The nanobody studied here covers a surface of ribosome-binding factor A, from Candidatus Tagabacteria, where a polar helix runs beside exposed strands, with a second, highly charged helix nearby. All structures and binding effects described are computed predictions, not experimental measurements.

Target sequence: MNNHKKERLQSLFQKLISVFLQRANIKDCLITVTHIEFSENLKNVKVFVSIYPEKEENNILKILEKQKSGLKKHLASKTRMKFLPNVNLEIDKGEKNRLRIEELLNK

Starting nanobody: QVQLQESGGGLVQAGGSLRLSCAASGNNVRFATMGWYRQAPGKEREFVASILHSHRTDYADSVKGRFTISRDNAKNTVYLQMNSLKPEDTAVYYCAVSFFAFGRDEELYNYWGQGTQVTVSS

Predicted starting complex, target first:
Amino acid sequence: MNNHKKERLQSLFQKLISVFLQRANIKDCLITVTHIEFSENLKNVKVFVSIYPEKEENNILKILEKQKSGLKKHLASKTRMKFLPNVNLEIDKGEKNRLRIEELLNK
Amino acid sequence: QVQLQESGGGLVQAGGSLRLSCAASGNNVRFATMGWYRQAPGKEREFVASILHSHRTDYADSVKGRFTISRDNAKNTVYLQMNSLKPEDTAVYYCAVSFFAFGRDEELYNYWGQGTQVTVSS
């Protein structure tokens, strides 16, 4: 897989996943898809998210895990892929650390 | 409910500089992605730059090295410093906000300002 095709696929998946999460309308929480990483063989995709407030992080991840089948149906309907990658949701730890630093500097 | 107000547009000679500002108000806007798009006459609206609350940035290739996006989280204001302006930078510049992604696709942005005109004369 060349880098241009991989980059286009990552951009497409970020859009589709972000639209799906927006429709889920999880109250009082902000969920931002910061980037997507496909495995080399395209069988797995990591979806990196930033969740605010931080105290809701674990609860929101549990909610999103329950919505994975709906997310996979959404991706299947929009991408025409024969085999969808396994979707793994992960916290963007770099962004989380940047947010903590920003909170300290704004005190 | 998010409201966006752009300012700082105008007429400038090629090689000159302008600084655009966008003041944002609304619930939780300080944690959102803020960005700039532009639309030249007869063309589709295009991505210029975006910035997260963390100050992580992204730029279109056409403006890298000439434009700098920044934000003041205390004022919920995003800025676009535009240096070395060219006639092809002439466009209406729009401020935009996304609560859902750090990305370039305009469909990710739910809230848009009215735009401010930038005209670069040769």
């Amino acid at each position: 897989m060349n880098n241009h095709k991989k980059e286009r696929l990552q951009s497409l998946f970020q859009k589709l996943i972000s639209v799906f999460l927006q429709r889920a309308n999880i109250k009082d929480c902000l969920i931002t898809v910061t980037h997507i990483e496909f495995s080399e063989n395209l069988k797995n995709v990591k979806v990196f998210v930033s969740i605010y407030p931080e105290k809701e992080e674990n609860n929101i991840l549990k909610i999103l895990e329950k919505q994975k089948s709906g997310l996979k149906k959404h991706l299947a309907s929009k991408t025409r892929m024969k085999f969808l990658p396994n979707v793994n949701l992960e916290i963007d730890k770099g962004e989380k650390n940047r947010l903590r630093i920003e909170e300290l500097l704004n005190k | 409910q998010v409201q966006l107000q752009e300012s700082g547009g105008g007429l400038v000679q090629a090689g000159g500089s302008l600084r655009l500002s966008c003041a944002a108000s609304g619930n939780n806007v300080r944690f959102a992605t803020m960005g700039w798009y532009r639309q030249a006459p007869g063309k589709e609206r295009e991505f210029v730059a975006s910035i997260l609350h963390s100050h992580r940035t992204d730029y279109a290739d056409s403006v890298k090295g000439r434009f700098t996006i920044s934000r003041d989280n205390a004022k919920n204001t995003v800025y676009l410093q535009m240096n070395s302006l060219k006639p092809e930078d002439t466009a209406v510049y729009y401020c935009a906000v996304s609560f859902f992604a750090f990305g370039r696709d305009e469909e990710l942005y739910n809230y848009w300002g009215q735009g401010t005109q930038v005209t670069v004369s040769s």

Residues are numbered sequentially along each chain, not by an antibody scheme. Every substitution is in the binder, and each trial is compared with the current lead, initially the starting nanobody.

## Trial 1: Position 31

Phe31 in CDR1, which rests against target Leu30 and Tyr52, changes to Val. The variant is predicted to bind better and becomes the current lead.

Valine only grazes target Leu30, but binder Arg30 and His53 now pack against that residue, and binder Ala32 meets target Thr32. Some contacts go, including the salt bridge from binder Asp105 to target Lys15. Removing the ring probably lets neighboring residues settle onto the strands.

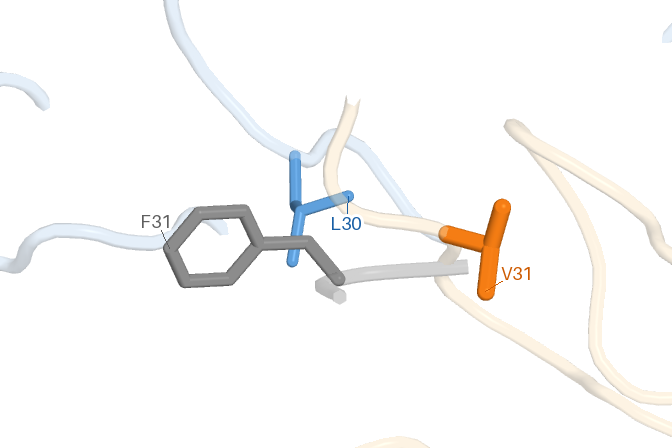
Phe31 to Val near target Leu30, with the old binder superimposed on the new pose; in close-ups, old side chains are gray, new ones orange and target residues blue. In every panel, a dashed line is a polar contact in that particular model; the text goes by what most predictions agree on, which may be fewer bonds.

## Trial 2: Positions 99 and 100

Two CDR3 residues change, Phe99 to Leu and Phe100 to Gly. The first brushes target Ile31; the second lies against target Ser18, Leu21 and Gln22 and makes a backbone hydrogen bond with target Val33. The modelled interface improves, and both substitutions are kept.

Binder Leu99 now packs against target Gln22, while Gly100 retains the backbone bond. Less bulk may help the loop fit along the strand, although the two effects cannot be separated.

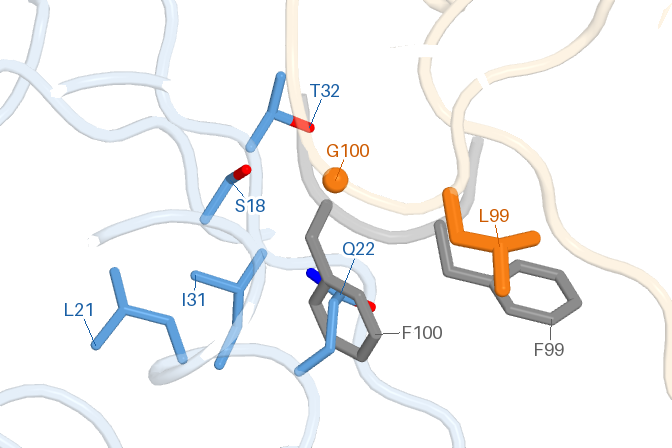
Phe99 to Leu and Phe100 to Gly, with target Ser18, Leu21, Gln22 and Ile31.

## Trial 3: Position 108

The substitution is Leu108 to Phe, at a CDR3 site touching target Gln14 and Lys15. It is expected to enhance affinity and joins the current lead.

The ring keeps both contacts and extends to target Ser11, while binder Arg56 regains a salt bridge to target Glu95 that was lost in trial 2. A broad, flat side chain plausibly covers more of the helix, whose glutamine and lysine have nonpolar stems.

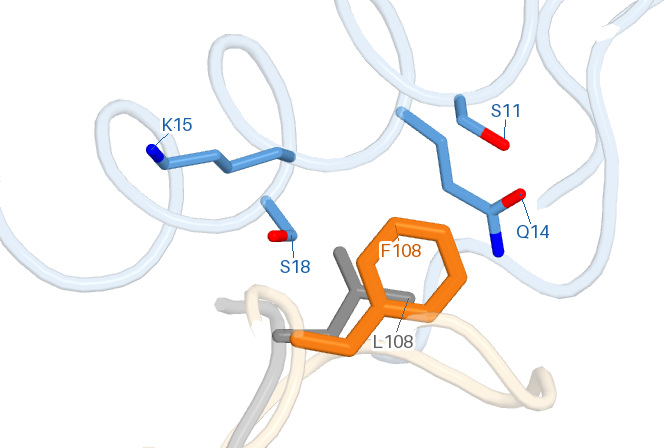
Leu108 to Phe, with target Ser11, Gln14, Lys15 and Ser18.

## Trial 4: Positions 30 and 55

This trial combines Arg30 to Asn in CDR1 with His55 to Gly in CDR2. The arginine leans on target Tyr52, and the histidine packs against and hydrogen-bonds to target Glu102. The result is far inferior by the score.

Neither replacement holds a steady contact. Binder Ala32 and His53 also lose their packing on the strands, which new contacts elsewhere apparently fail to offset.

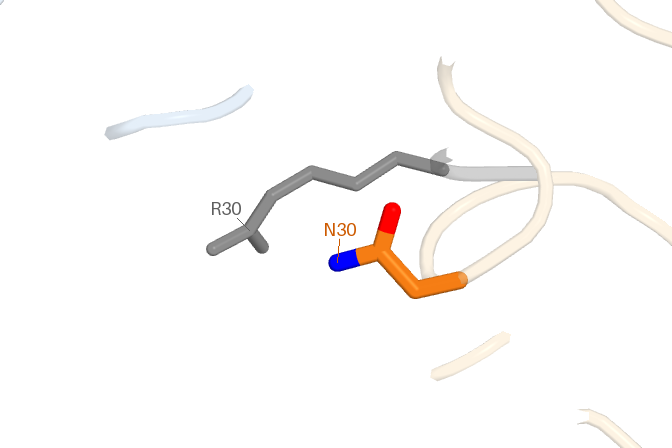
Arg30 to Asn, with the old binder superimposed on the new pose and no target residue near enough to draw.

## Trial 5: Positions 30 and 56

Arg30 to Asn is now paired with Arg56 to Ser. Binder Arg30 touches target Tyr52, while Arg56 in CDR2 lies against target Glu95 and Arg98, forming a salt bridge with the former. The modelled interface deteriorates sharply.

Asn30 scarcely reaches target Leu30, and Ser56 hydrogen-bonds to target Glu95 and Arg98. Although serine removes a close pair of positive charges, the lost packing and salt bridge may matter more.

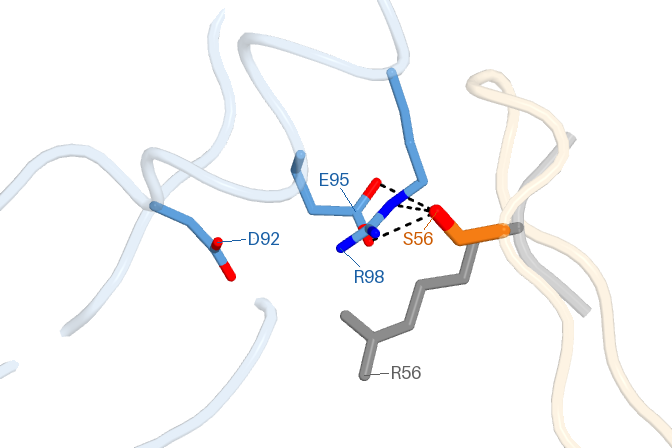
Arg56 to Ser, with target Asp92, Glu95 and Arg98.

## Trial 6: Positions 30, 55 and 56

Arg30 to Asn, His55 to Gly and Arg56 to Ser come together, replacing side chains that touch target Tyr52, Glu102 and the Glu95–Arg98 pair, respectively. This design is predicted to bind much worse.

Asn30 packs against target Leu30 and Ser56 hydrogen-bonds to target Glu95, but Gly55 has no lasting partner. The short residues seem unable to replace the reach of the originals, though no single one can be blamed.

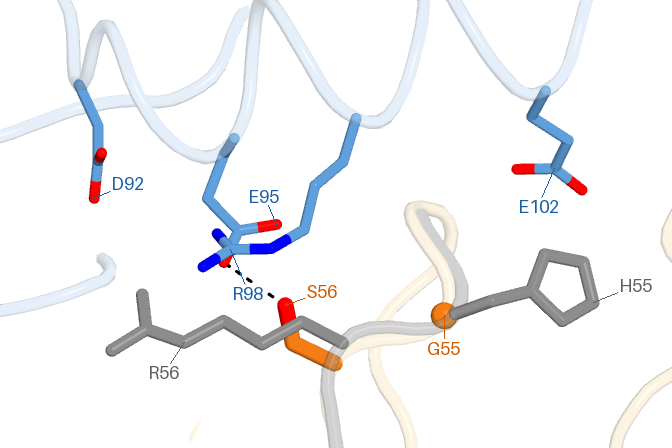
His55 to Gly and Arg56 to Ser, with target Glu95, Arg98 and Glu102.

## Trial 7: Positions 52 and 54

CDR2 receives Leu52 to Pro and Ser54 to Met. The leucine packs against target Glu95; the serine hydrogen-bonds to it and touches target Arg98 and Leu99. Predicted binding is far worse.

The complex cannot be modelled reliably, so the contacts offer no explanation. In general, proline restricts the backbone, and methionine lacks serine's hydroxyl.

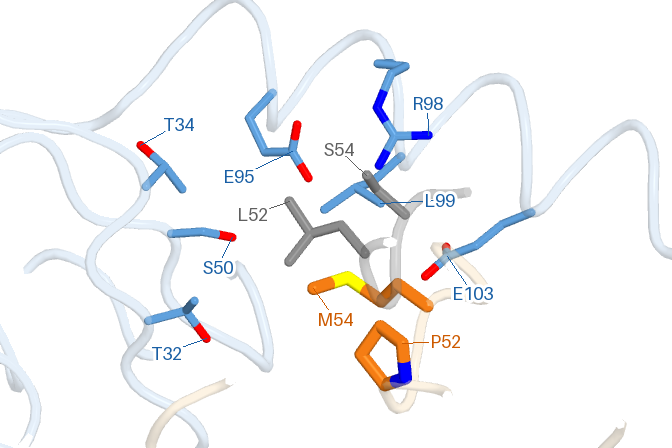
Leu52 to Pro and Ser54 to Met, with target Thr32, Glu95, Arg98 and Leu99.

## Trial 8: Positions 31 and 52

Next come Val31 to Ile and Leu52 to Ile, at sites that graze target Leu30 and pack against target Glu95, respectively. Together they are expected to reduce affinity greatly.

Ile31 still just brushes target Leu30, and Ile52 keeps target Glu95 while adding target Thr32. These contacts do not account for the decline.

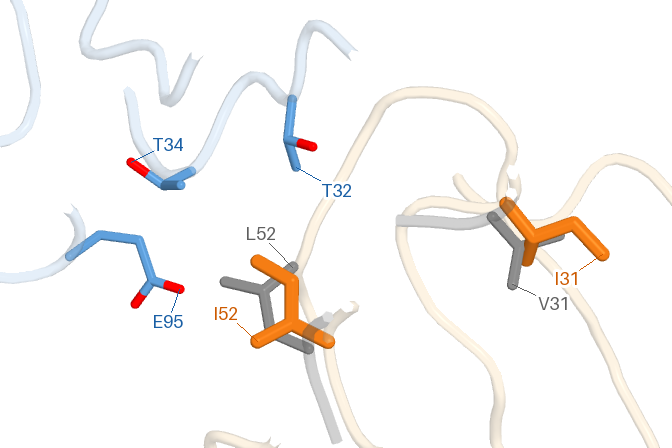
Val31 to Ile and Leu52 to Ile, with target Thr32, Thr34 and Glu95.

## Trial 9: Position 52

Leu52 to Val alone shortens the side chain resting on target Glu95. By the score, the variant is greatly inferior.

No dependable binding arrangement emerges. Valine is also hydrophobic, so the site probably needs leucine's particular shape. Valine and isoleucine both branch closer to the backbone.

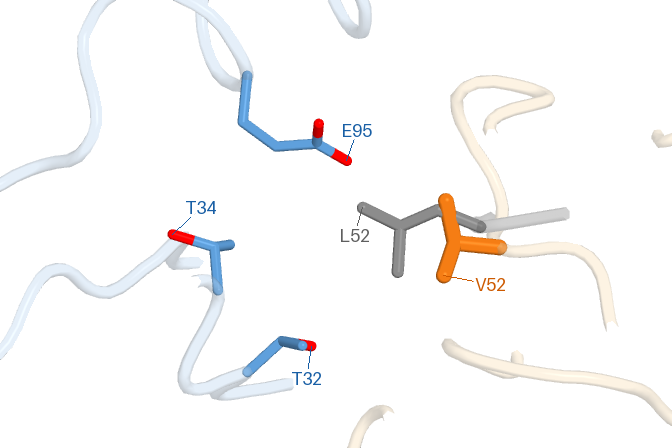
Leu52 to Val, with target Thr32, Thr34 and Glu95.

## Trial 10: Position 101

Ala101 to Ser adds a hydroxyl to a CDR3 residue lightly touching target Gln14, Ser18, Thr32 and Val33. Predicted binding is essentially unchanged, and the current lead keeps alanine.

Serine makes the same faint contacts, apparently fitting without finding a hydrogen-bond partner. Binder Leu99 slips off target Gln22 at little evident cost.

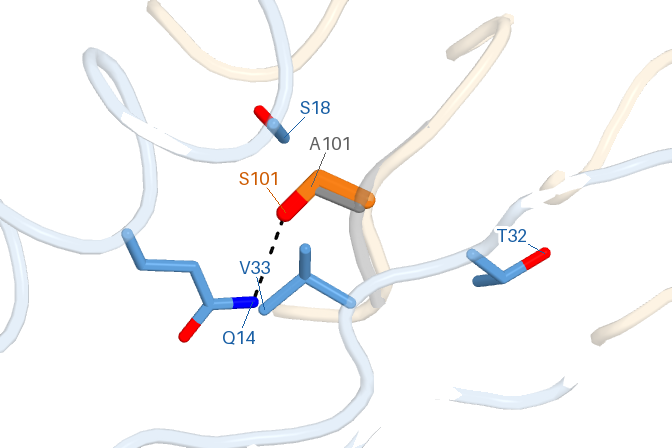
Ala101 to Ser, with target Gln14, Ser18, Thr32 and Val33.

## Trial 11: Positions 100 and 102

Gly100 to Thr accompanies Phe102 to Glu. Both original residues make backbone hydrogen bonds with target Val33, and Phe102 makes another to target Gln14. The pair is predicted to bind worse.

Those bonds persist. Thr100 adds a hydrogen bond to the target Ser18 backbone and packs along that helix, and binder Glu102 meets target Thr34, while binder Leu52 leaves target Glu95. Crowding or the cost of partly burying a charge might outweigh the additions.

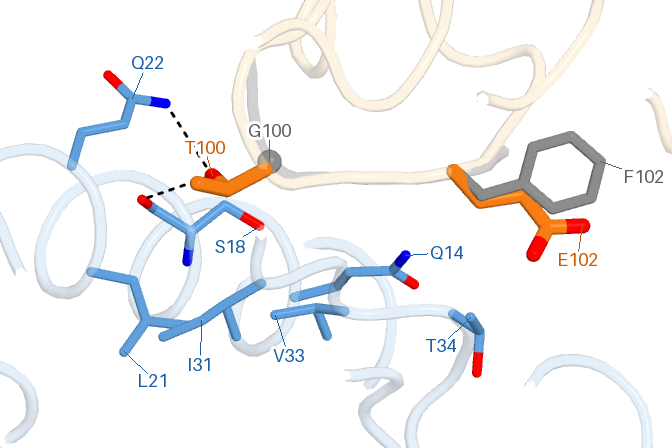
Gly100 to Thr and Phe102 to Glu, with target Gln14, Ser18, Gln22, Val33 and Thr34.

## Trial 12: Position 108

Phe108 to Gln replaces the ring spanning target Ser11, Gln14 and Lys15. A large drop in affinity is expected.

Glutamine retains only target Lys15, and the salt bridge between binder Arg56 and target Glu95 disappears. This suggests that the patch, though polar, favors a broad nonpolar cover.

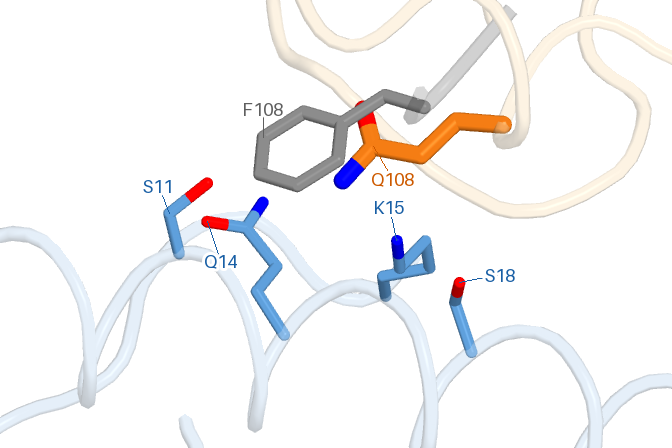
Phe108 to Gln, with target Ser11, Gln14, Lys15 and Ser18.

## Trial 13: Positions 100 and 108

Gly100 to Phe is combined with Phe108 to Asn. The glycine bonds to the target Val33 backbone, and the original ring covers target Ser11, Gln14 and Lys15. The modelled interface deteriorates greatly.

Phe100 keeps the backbone bond and packs against target Ser18, Val19 and Gln22, but Asn108 merely skims the helix. Trial 12 makes the lost ring a likely contributor.

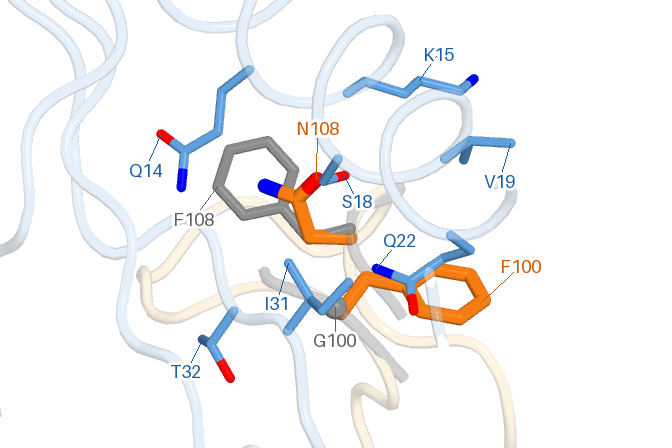
Gly100 to Phe and Phe108 to Asn, with target Gln14, Lys15, Ser18, Val19 and Gln22.

## Trial 14: Positions 56 and 99

The substitutions are Arg56 to Gly and Leu99 to Ile. The arginine pairs with target Glu95 and lies against target Arg98, while the leucine touches target Gln22. The design is inferior by the score.

Ile99 keeps its contact and adds a backbone hydrogen bond to target Gln22. Gly56 hardly touches the helix, and binder Ser54 loses target Arg98, so a looser CDR2 is the likelier cause.

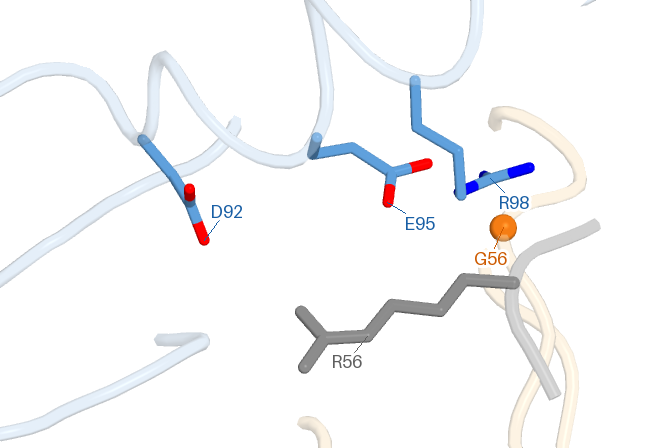
Arg56 to Gly, with target Asp92, Glu95 and Arg98.

## Trial 15: Positions 55, 56 and 107

His55 to Gly and Arg56 to Ser are joined by Glu107 to Asp in CDR3. The first two residues engage target Glu102, Glu95 and Arg98, and the third forms a salt bridge with target Lys15. The combination is predicted to bind far worse.

Asp107 preserves that bridge, whereas Gly55 only brushes target Arg98 and Ser56 offers a hydrogen bond to target Glu95. With binder Arg30 intact this time, suspicion falls on the shortened CDR2 side chains.

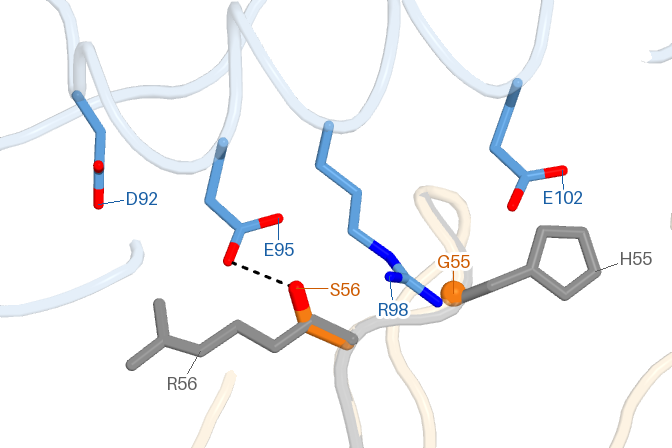
His55 to Gly and Arg56 to Ser, with target Glu95, Arg98 and Glu102.

## Trial 16: Position 100

Gly100 to Tyr alters only the residue whose sole contact is a backbone bond with target Val33. It is expected to reduce affinity.

Tyrosine keeps the bond and packs against target Ser18, Leu21, Gln22 and Ile31, so the new contacts alone do not explain the loss. Designs with Phe or Thr here also trail those with Gly, suggesting that the loop benefits from glycine's small size or backbone freedom.

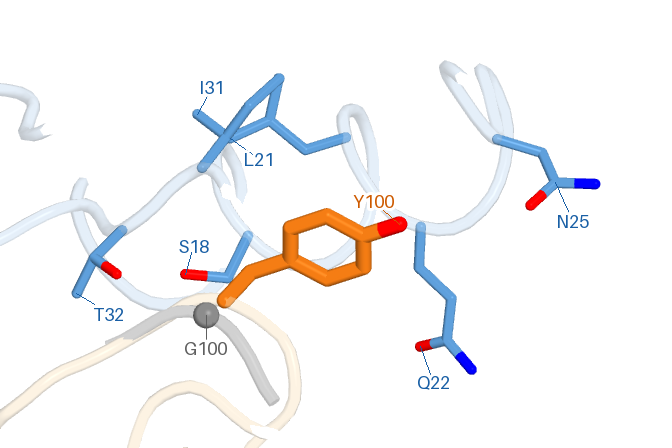
Gly100 to Tyr, with target Ser18, Leu21, Gln22 and Ile31.

## Trial 17: Position 52

Leu52 to Ser puts a small polar residue in place of the side chain lying against target Glu95. Much worse binding is predicted.

As with valine, the position of the binder becomes uncertain. Leucine may support the shape of CDR2 as well as touch the target.

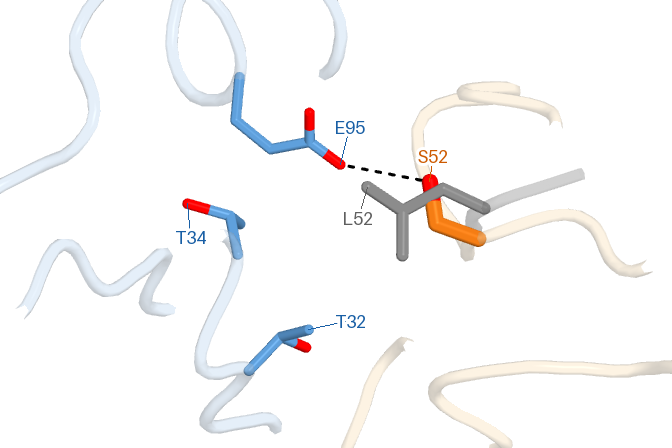
Leu52 to Ser, with target Thr32, Thr34 and Glu95.

## Trial 18: Positions 33, 107 and 110

Thr33 to Val in CDR1 accompanies Glu107 to Asp and Asn110 to Asp in CDR3. Of the original residues, only Glu107 has a steady contact, packing against target Lys15 and forming a salt bridge with it. The modelled interface improves, and all three substitutions enter the current lead.

Asp110 takes over the salt bridge, Asp107 makes a backbone hydrogen bond to the same lysine, and binder Val33 still has no steady partner. The extra negative charge plausibly suits this site, but none of the three is tested alone.

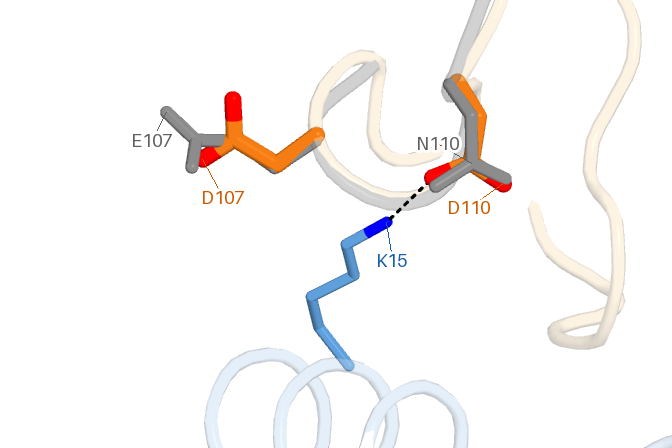
Glu107 to Asp and Asn110 to Asp, with target Lys15.

## Trial 19: Positions 54, 101 and 108

This trial makes Ser54 to Ala, Ala101 to Thr and Phe108 to Ile. The serine hydrogen-bonds to target Glu95 and touches target Arg98 and Leu99, the alanine grazes both helix and strand, and the ring covers target Ser11, Gln14 and Lys15. The variant is predicted to bind much worse.

Thr101 packs against target Gln14 and hydrogen-bonds to target Ser18, but Ala54 and Ile108 lose steady contact, and binder Asp107 loses its bond to target Lys15. Giving up anchors on both helices probably outweighs the local gain.

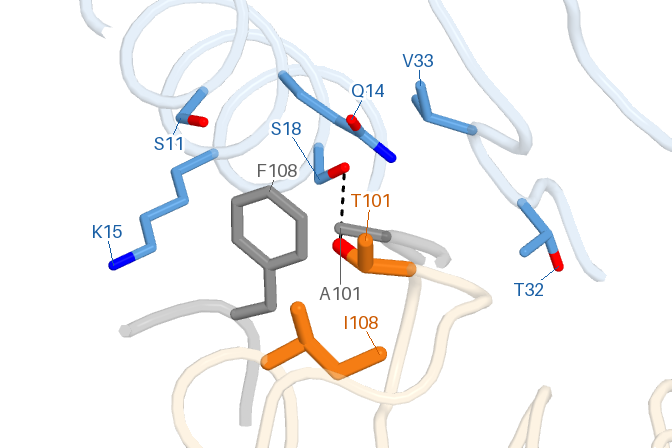
Ala101 to Thr and Phe108 to Ile, with target Ser11, Gln14, Lys15 and Ser18.

## The resulting design

The best design is that of trial 18. It carries Phe31 to Val, Thr33 to Val, Phe99 to Leu, Phe100 to Gly, Glu107 to Asp, Leu108 to Phe and Asn110 to Asp. Its interface is modelled with confidence, and it is predicted to bind far better than the starting nanobody.

Final nanobody: QVQLQESGGGLVQAGGSLRLSCAASGNNVRVAVMGWYRQAPGKEREFVASILHSHRTDYADSVKGRFTISRDNAKNTVYLQMNSLKPEDTAVYYCAVSLGAFGRDEDFYDYWGQGTQVTVSS

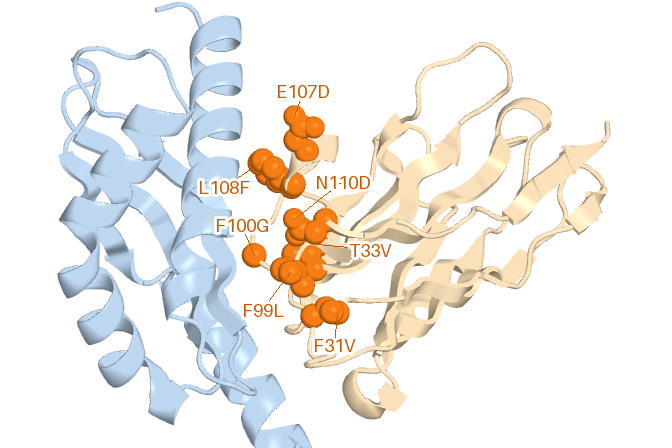
The whole final complex, with the target pale blue, the binder pale orange and side chains that differ from the start as orange spheres.

## What the target favors

On the first target helix, the predictions favor an aromatic ring at binder position 108, covering target Ser11, Gln14 and Lys15, with acidic residues near the lysine. Along the strand, binder positions 100 and 102 hold target Val33 through backbone hydrogen bonds, and glycine is the preferred residue tried at 100. Valine is favored over phenylalanine at binder position 31, with binder Arg30 and His53 covering target Leu30 and Tyr52.

At the charged helix, the predictions favor keeping binder Leu52, although its contact is not steady in the final model, and the small hydrogen-bonding Ser54 facing target Glu95. They also support retaining binder Arg30, His55 and Arg56, though these, like Ser54, are only changed in combinations.

The changes to avoid, by these predictions, are replacing binder Leu52 even with a similar residue, adding bulk at position 100, giving up the ring at 108 and shortening the long CDR2 side chains. Additional contacts do not by themselves make a better modelled interface.